# Substitutions in a nanobody directed at an EF-hand domain-containing protein

The target was an EF-hand domain-containing protein from Osteoglossocephalai, or possibly one domain of it.

Target sequence: MPSNQNIQGGKAFGLLKDQQREKLEEINKEYLEDQKYSDEEDLAEKLDSFKNKYAEFDLNDQGEIDMMGLKRMMEKLGVPKTHLEMKKMISEVTGGSSDTINYRDFVKMMLGKRSAVLKLVMMFEDKANGASCKPDGPPPKRDIASLP

Starting nanobody, numbered sequentially: EVQLVESGGGLVQPGGSLRLSCAASGRTSILNYMAWFRQAPGQEREFVAGIILNVGITLYADSVRGRFTNSRDNSKNTLYLQMNSLRAEDTAVYYCAAALFVFAGLIPHPGAMDYWGQGTLVTVSS

Predicted starting complex, target first:
Amino acid sequence: MPSNQNIQGGKAFGLLKDQQREKLEEINKEYLEDQKYSDEEDLAEKLDSFKNKYAEFDLNDQGEIDMMGLKRMMEKLGVPKTHLEMKKMISEVTGGSSDTINYRDFVKMMLGKRSAVLKLVMMFEDKANGASCKPDGPPPKRDIASLP
Amino acid sequence: EVQLVESGGGLVQPGGSLRLSCAASGRTSILNYMAWFRQAPGQEREFVAGIILNVGITLYADSVRGRFTNSRDNSKNTLYLQMNSLRAEDTAVYYCAAALFVFAGLIPHPGAMDYWGQGTLVTVSS
Repeated sequence: MPSNQNIQGGKAFGLLKDQQREKLEEINKEYLEDQKYSDEEDLAEKLDSFKNKYAEFDLNDQGEIDMMGLKRMMEKLGVPKTHLEMKKMISEVTGGSSDTINYRDFVKMMLGKRSAVLKLVMMFEDKANGASCKPDGPPPKRDIASLP
Repeated sequence: EVQLVESGGGLVQPGGSLRLSCAASGRTSILNYMAWFRQAPGQEREFVAGIILNVGITLYADSVRGRFTNSRDNSKNTLYLQMNSLRAEDTAVYYCAAALFVFAGLIPHPGAMDYWGQGTLVTVSS
């Protein structure tokens, strides 16, 4: 018969997961009450989607995405990355200040989309060897500038 | 709860043109990225073209650059792929896909997409 440790470990893991989700919901509530984000279109729906997306990663004991959690997600998606590539991905989101992605960093990236989108643009535009001096098409910048 | 529906596929001769459409409905405001992928028989899905929705920047696979144009309706609910100078190797099922977000290193990978359409067949044959 299975050991008592396996049964007890399963319950402790489930409680940790519940606590992590509750913390994410508390953080979402803070964003919904923050006047800085009052002009974000469909903020409640966006935040719910960000919470669910973030929770698809294997979070560490602190409720954050670390190198192992990122590695497992890349393998699940069928796009394994080297350690160096994943370190760059974490740095892209955190600005280089942390080895883990916390939920607030994740929300900032998702609402602003600046760090990931800008790096993507730079990756593809570098091939064109051109100055990207065509700002006529973008929507008004005030919403992007008002995001954290 | 985002739904993507492609249309515009068909049979066309080499050198011809087609315009594909992808109508998005549901909770589309949560999307950051939309793209076209294609899958030829016996092959995996490959990236064709993408658009970063908030800034309107379009991206292309090298194999289609200069021949295909990705654009969208100002209402931002419909994505178009204008395909010109079609070749036999462009024969595939074309899929519309969308994502809440995408890391820069994952943009060409189908595994990074959150939503998929059903596909529309394009056949280039004389």

All structures and effects on binding described here were predicted, not measured, and are best read as informed estimates.

## Leucine in place of Asn32

This CDR1 substitution seemed not to matter for predicted binding. Asn32 had made no steady target contact, and in a shifted pose the leucine only grazed the target's Leu118. The starting design was retained.

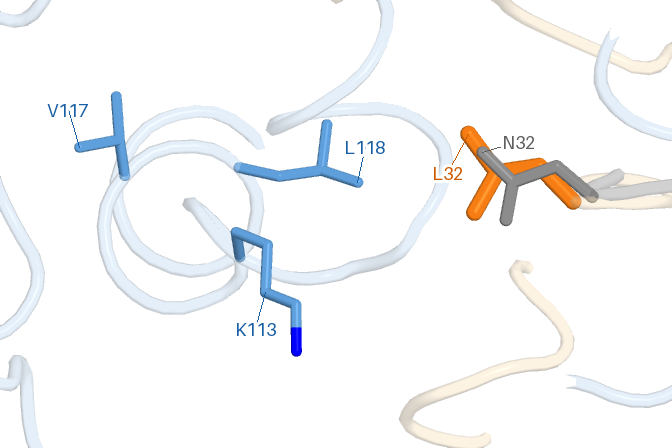
Leucine in place of Asn32 near target Lys113, Val117 and Leu118, with the old side chain gray, the new one orange and target residues blue. Only one of the repeated predictions is pictured each time, with dashes for its possible hydrogen bonds; some don't hold up in repeat predictions, and the text doesn't count them.

## Isoleucine in place of Leu100, tryptophan in place of Asp114

This CDR3 mutant was predicted to associate less readily than the starting design and was dropped. Leu100 had rested against the target's Ser49, and Asp114 had formed a salt bridge with its Lys53. The mutant could not be placed reliably. Losing the charge pair may have contributed, although neither substitution was tested alone.

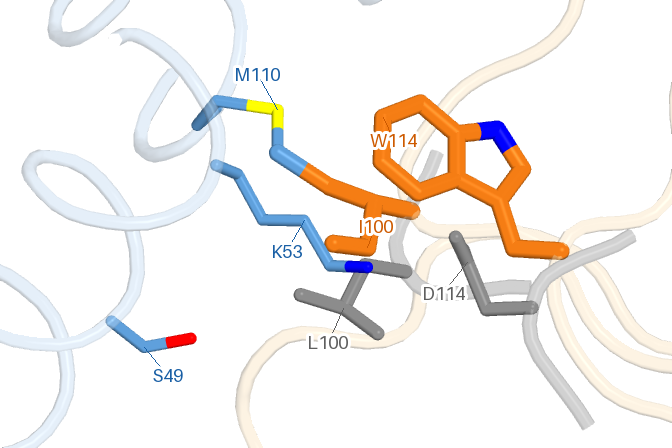
Substitutions at 100 and 114, with target Ser49, Lys53 and Met110.

## Aspartate in place of Pro108

With this CDR3 substitution, computed binding came out far stronger, and the mutant became the best design so far. Neither residue touched the target steadily. The pose shifted, and the binder's Gly105 lost its backbone hydrogen bond to target Lys81. The contacts did not explain the gain, though removing proline may have freed the loop to settle differently.

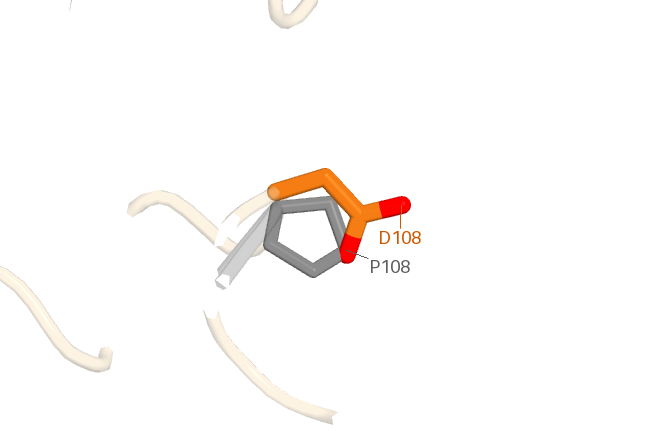
Aspartate in place of Pro108, with no target residue close enough to draw.

## Phenylalanine in place of Asn32, proline in place of Asp108

Together these substitutions seemed to hurt predicted binding, and neither was kept. The pose moved, Phe32 lost the asparagine's faint contact with target Met110, and position 108 still had no steady partner. Undoing the previous gain was a plausible cause, so the result said little about phenylalanine itself.

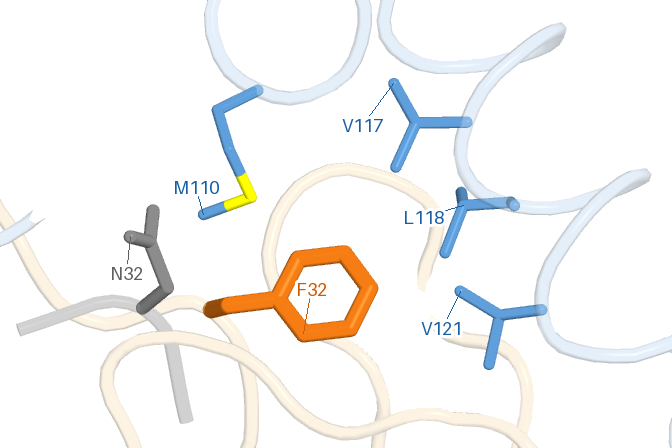
Phenylalanine in place of Asn32, with target Met110, Val117, Leu118 and Val121.

## Threonine in place of Ile30, leucine in place of Asn54

This mutant was predicted to associate more readily than the best design so far, which it replaced. In CDR1, Ile30 had lain against target Ser49; after a shift in pose, threonine reached Lys46 as well. In CDR2, Asn54 had lacked a steady contact, whereas leucine met the target's Gly112 and Leu120. A small polar residue beside a polar surface and a new hydrophobic contact could each have helped.

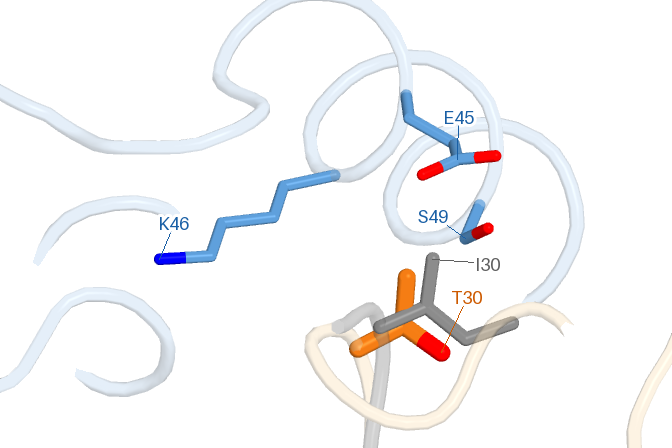
Threonine in place of Ile30, with target Glu45, Lys46 and Ser49.

## Glycine in place of Arg27, threonine in place of Asp114

With these substitutions, modelled binding came out far weaker, and both were discarded. Arg27 in CDR1 had formed salt bridges with the target's Glu45 and Asp48, while Asp114 had paired with its Lys53, despite the like charge of target Glu56 nearby. No dependable pose emerged, perhaps because both charged anchors were gone.

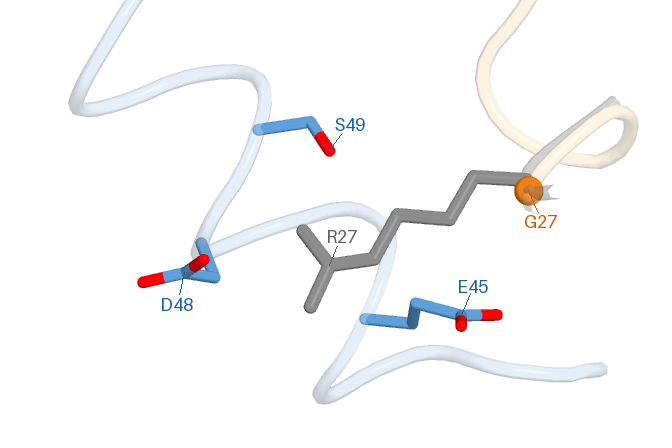
Glycine in place of Arg27, laid onto the earlier pose, with target Glu45, Asp48 and Ser49.

## Isoleucine in place of Thr30, glycine in place of Ala104

This pair seemed to hurt predicted binding severely and was rejected. Thr30 had contacted the target's Lys46 and Ser49, and Ala104 in CDR3 its Met123 and Phe124. The mutant's placement was uncertain. Glycine removed a nonpolar contact and may have loosened the loop, but its effect could not be separated from the reversal at 30.

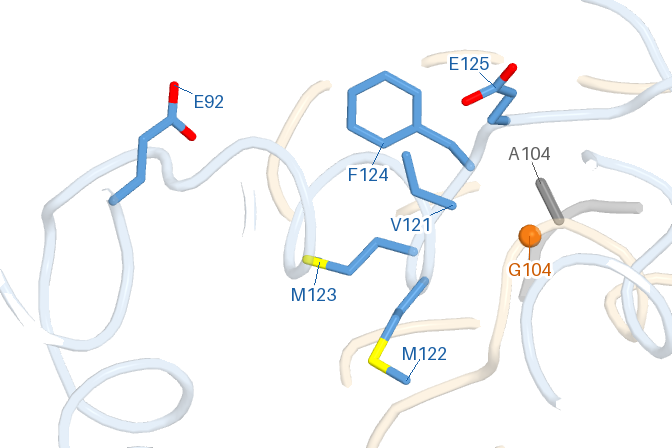
Glycine in place of Ala104, with target Glu92, Val121, Met123 and Phe124.

## Tryptophan in place of Phe101

This CDR3 mutant was predicted to associate less readily than the best design so far, so phenylalanine stayed. Phe101 had nestled against the target's Phe106, Met109 and Met110. Tryptophan kept the methionines but lost Phe106 as the pose shifted, although the binder's Asp114 gained packing against target Lys53. The larger ring probably fitted this hydrophobic site less well.

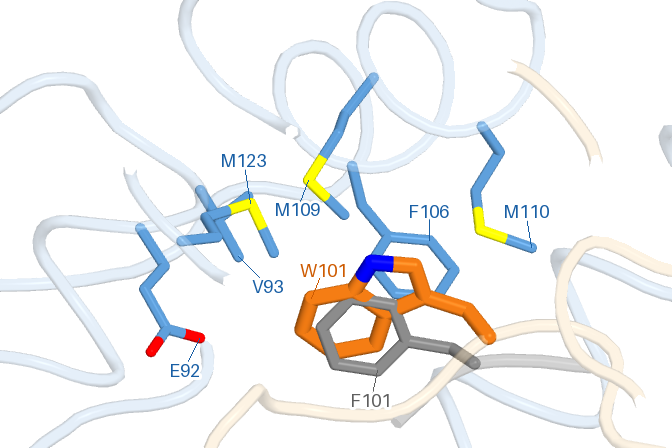
Tryptophan in place of Phe101, with target Phe106, Met109 and Met110.

## Leucine in place of both Ala104 and Gly105

With these CDR3 substitutions, computed binding came out stronger, and both were carried forward. In a shifted pose, position 104 exchanged the target's Met123 and Phe124 for its Val121 and Glu92, forming a backbone hydrogen bond to the glutamate. Gly105 had only brushed target Lys81, whereas leucine lay against Glu85 and Met89. The larger side chains presumably filled more of the interface, though their separate shares were unknown.

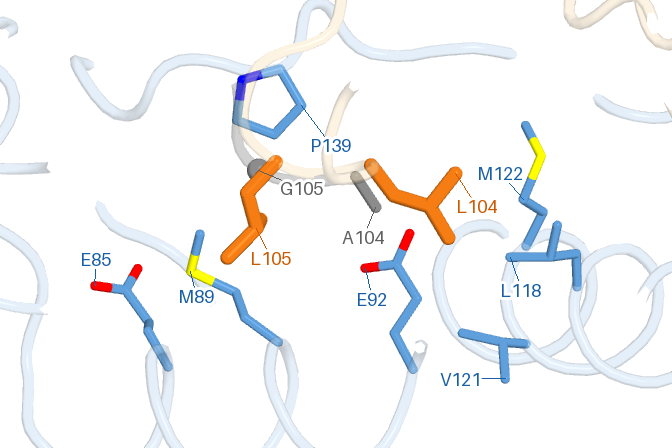
Leucines at 104 and 105, with target Glu85, Met89, Glu92 and Val121.

## Isoleucine in place of Leu31

This CDR1 substitution seemed to make little difference to predicted binding and was not adopted. The pose shifted, but neither isomer made a steady contact with the target.

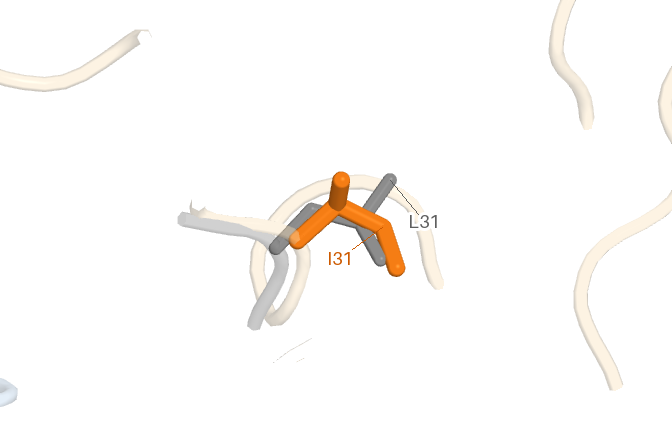
Isoleucine in place of Leu31, with no target residue within drawing range.

## Leucine in place of Ile52, arginine in place of Val102

This mutant was predicted to associate far less readily than the best design so far and was set aside. Ile52 in CDR2 had lacked a steady partner, and Val102 in CDR3 had just touched target Glu92. No trustworthy pose was found, and such sparse contacts did not explain the loss. A bulky charge within a largely hydrophobic loop was one possible cause.

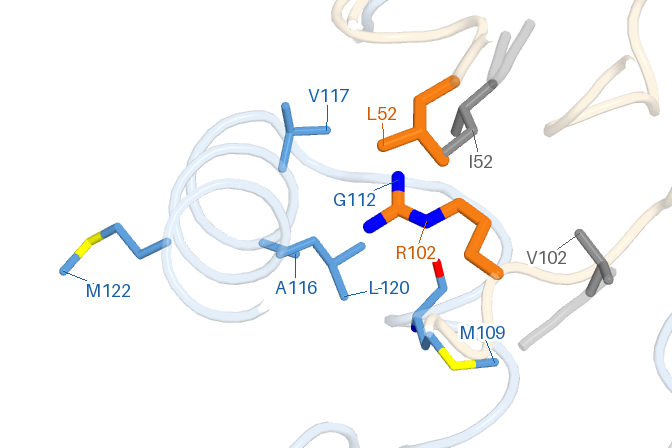
Substitutions at 52 and 102, with target Met109, Val117 and Leu120.

## Isoleucine in place of Leu31, phenylalanine in place of Asn32

With this CDR1 pair, modelled binding came out stronger, giving a new best design so far. Position 31 still made no steady contact, but Phe32 packed against the target's Met110 and Leu120, where asparagine had only skimmed Met110. As the pose shifted, the binder's Ser29 and Thr30 gained packing on target Asp42 and Glu45 respectively, while its Leu100 and Phe101 lost packing on target Ser49 and Val93. Since Ile31 alone had changed little, the ring probably supplied the gain, now in a design that retained Asp108.

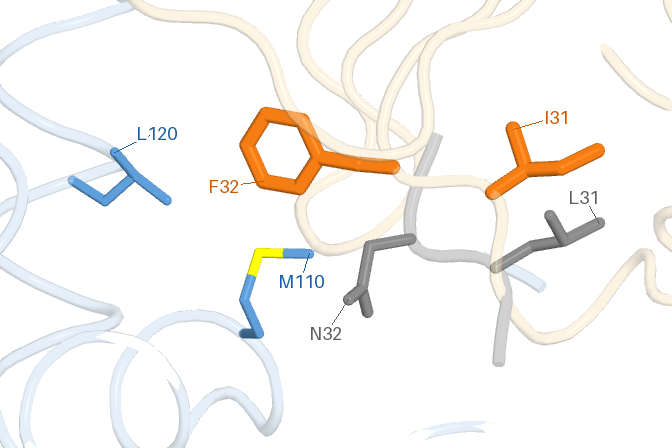
Substitutions at 31 and 32, with target Met110 and Leu120.

## Arginine in place of Phe103, methionine in place of His109

These CDR3 substitutions seemed to hurt predicted binding greatly and were not kept. Phe103 had occupied a pocket formed by the target's Phe57, Leu70, Met89 and Ile101, and His109 had leaned on its Val79. The mutant could not be positioned with confidence. Burying a charge in that pocket would be costly, although the methionine may also have contributed.

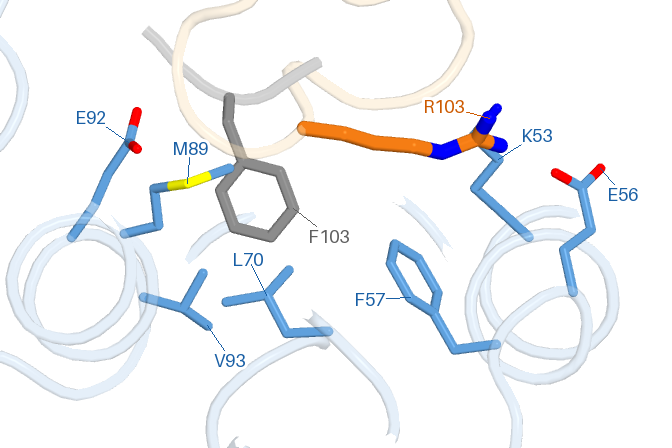
Arginine in place of Phe103, laid onto the earlier pose, with target Phe57, Leu70 and Met89.

## Tryptophan in place of Phe103

This mutant was predicted to associate far less readily than the best design so far, and Phe103 was retained. Tryptophan still met the target's Phe57, Leu70 and Met89, added Glu92 and Val93, and hydrogen-bonded to the Met89 backbone, but lost Ile101. The pose shifted, and the binder's Thr30, Phe32 and Phe101 lost packing on target Glu45, Met110 and Lys53 respectively. An oversized ring apparently gained local contacts at the expense of the wider fit.

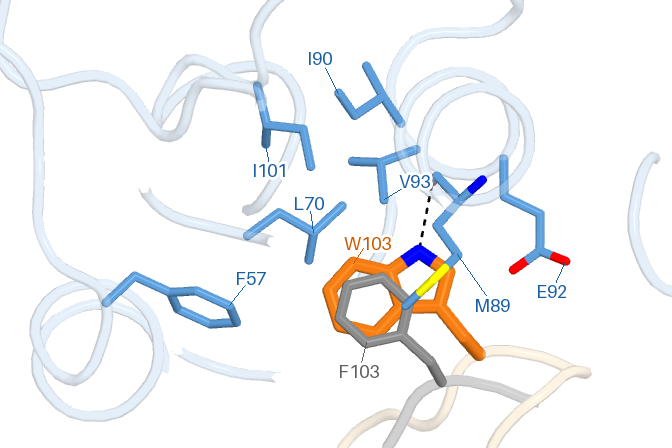
Tryptophan in place of Phe103, with target Phe57, Leu70, Met89, Glu92 and Ile101.

## Methionine in place of Phe32

With methionine here, computed binding came out weaker, so phenylalanine remained. The new side chain lost target Leu120 and scarcely reached Met110. In the altered pose, the binder's Ser29, Thr30 and Leu54 also lost packing, although its Phe101 regained target Val93. As with leucine earlier, hydrophobicity alone appeared insufficient at this position.

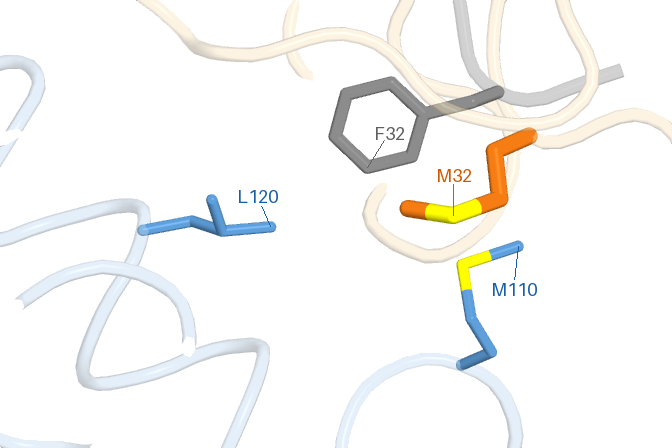
Methionine in place of Phe32, with target Met110 and Leu120.

## Aspartate in place of Arg27, tyrosine in place of Leu100

This pair seemed to hurt predicted binding severely and was discarded. Arg27 had hydrogen-bonded to the backbone of target Glu45 and formed a salt bridge with Asp48, whereas Leu100 had only grazed the target's Ser49, Lys53 and Met110. No reliable pose resulted. Aspartate would probably be repelled by that acidic patch, but crowding by tyrosine could not be excluded.

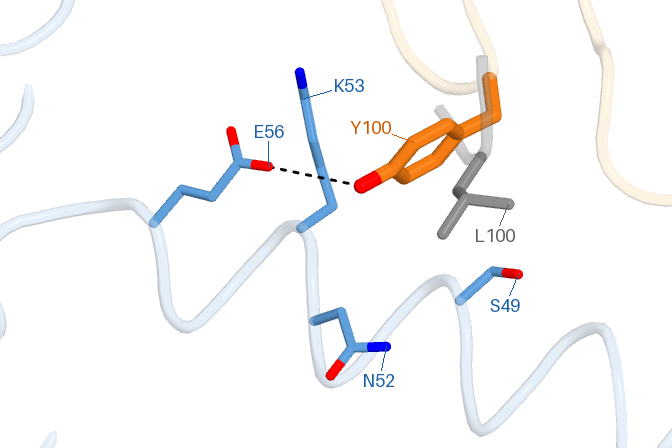
Tyrosine in place of Leu100, with target Ser49, Asn52, Lys53 and Glu56.

## Glutamine in place of Arg27, tyrosine in place of Phe101

This mutant was predicted to associate far less readily than the best design so far and was rejected. Glutamine hydrogen-bonded to target Glu45 but lost the salt bridge to Asp48. Tyrosine kept the phenylalanine's contacts and added a hydrogen bond to target Glu92, while the pose shifted and the binder's Phe32 left target Met110. Either the missing charge or a hydroxyl in a hydrophobic site might have been responsible.

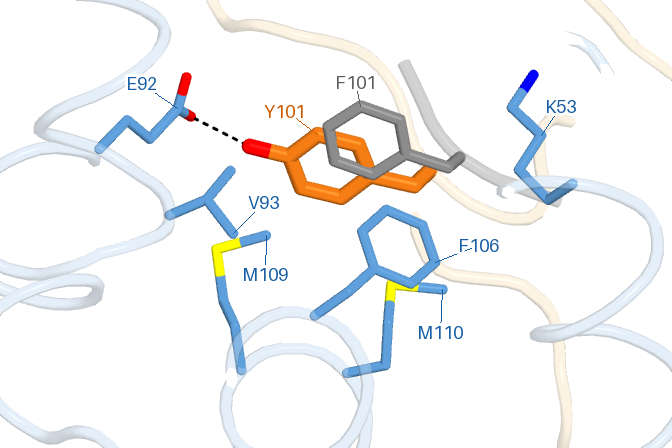
Tyrosine in place of Phe101, with target Glu92, Phe106, Met109 and Met110.

## Glutamine in place of Ile52, isoleucine in place of Leu105

With these substitutions, modelled binding came out about equal to the best design so far, which was retained. Gln52 reached target Phe124, where isoleucine had made no steady contact, and Ile105 added target Lys81 to Glu85 and Met89. The binder's Leu59, Arg65 and Ile107 also gained contacts, with target Lys127, Ala128 and Phe124 respectively. A broader interface thus brought no clear predicted benefit.

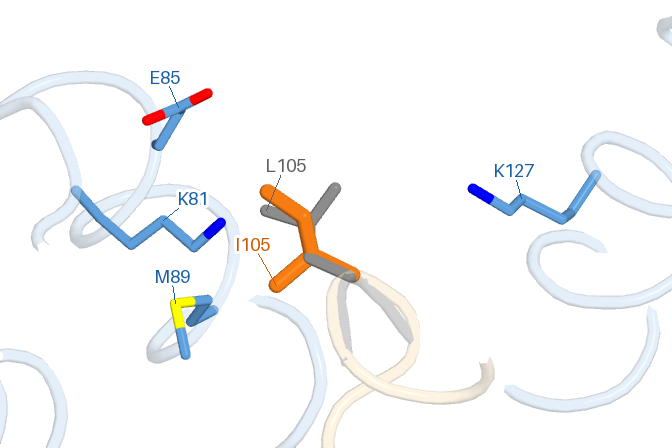
Isoleucine in place of Leu105, with target Lys81, Glu85 and Met89.

## The resulting design

The best design overall arose from the paired substitutions at 31 and 32, and carried Thr30, Ile31, Phe32, Leu54, Leu104, Leu105 and Asp108. It was predicted to bind far better than the starting nanobody, with a confidently modelled interface.

Final sequence: EVQLVESGGGLVQPGGSLRLSCAASGRTSTIFYMAWFRQAPGQEREFVAGIILLVGITLYADSVRGRFTNSRDNSKNTLYLQMNSLRAEDTAVYYCAAALFVFLLLIDHPGAMDYWGQGTLVTVSS

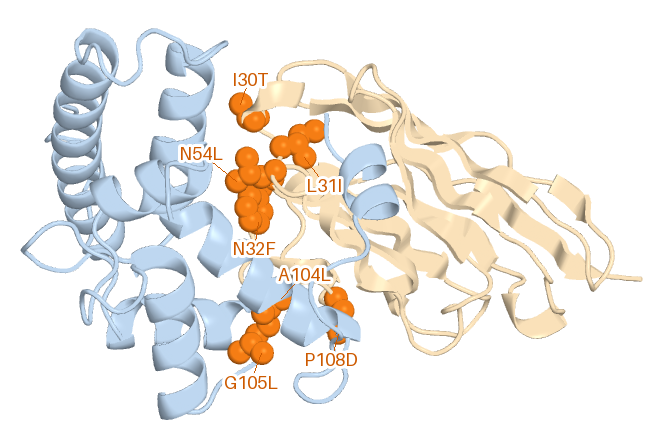
The final complex, with the target pale blue, the binder pale orange and side chains differing from the start as orange spheres.

## What the predictions favored

The predictions favored a hydrophobic core built on the binder's phenylalanines: Phe103 in the target pocket of Phe57, Leu70, Met89 and Ile101; Phe101 against target Phe106, Met109 and Met110; and Phe32 against target Met110 and Leu120. Aliphatic side chains surrounded this core, with binder Leu104 on target Glu92 and Phe124, Leu105 on Glu85 and Met89, Leu106 on Met74 and Val79, and Leu54 on Gly112.

At the polar edge, the best design used Arg27 against target Glu45 and Asp48, Asp114 against target Lys53, and the small Ser29 and Thr30 along target Asp42, Glu45 and Ser49. Every mutant lacking either charge fared worse, though each carried another substitution. Aspartate was strongly preferred to proline at 108, despite making no steady contact.

The predictions argued against tryptophan at 101 or 103, methionine at 32 and, less certainly, arginine at 102 or 103 and glycine at 104. Additional contacts were not in themselves favored, especially when they disturbed the fit elsewhere.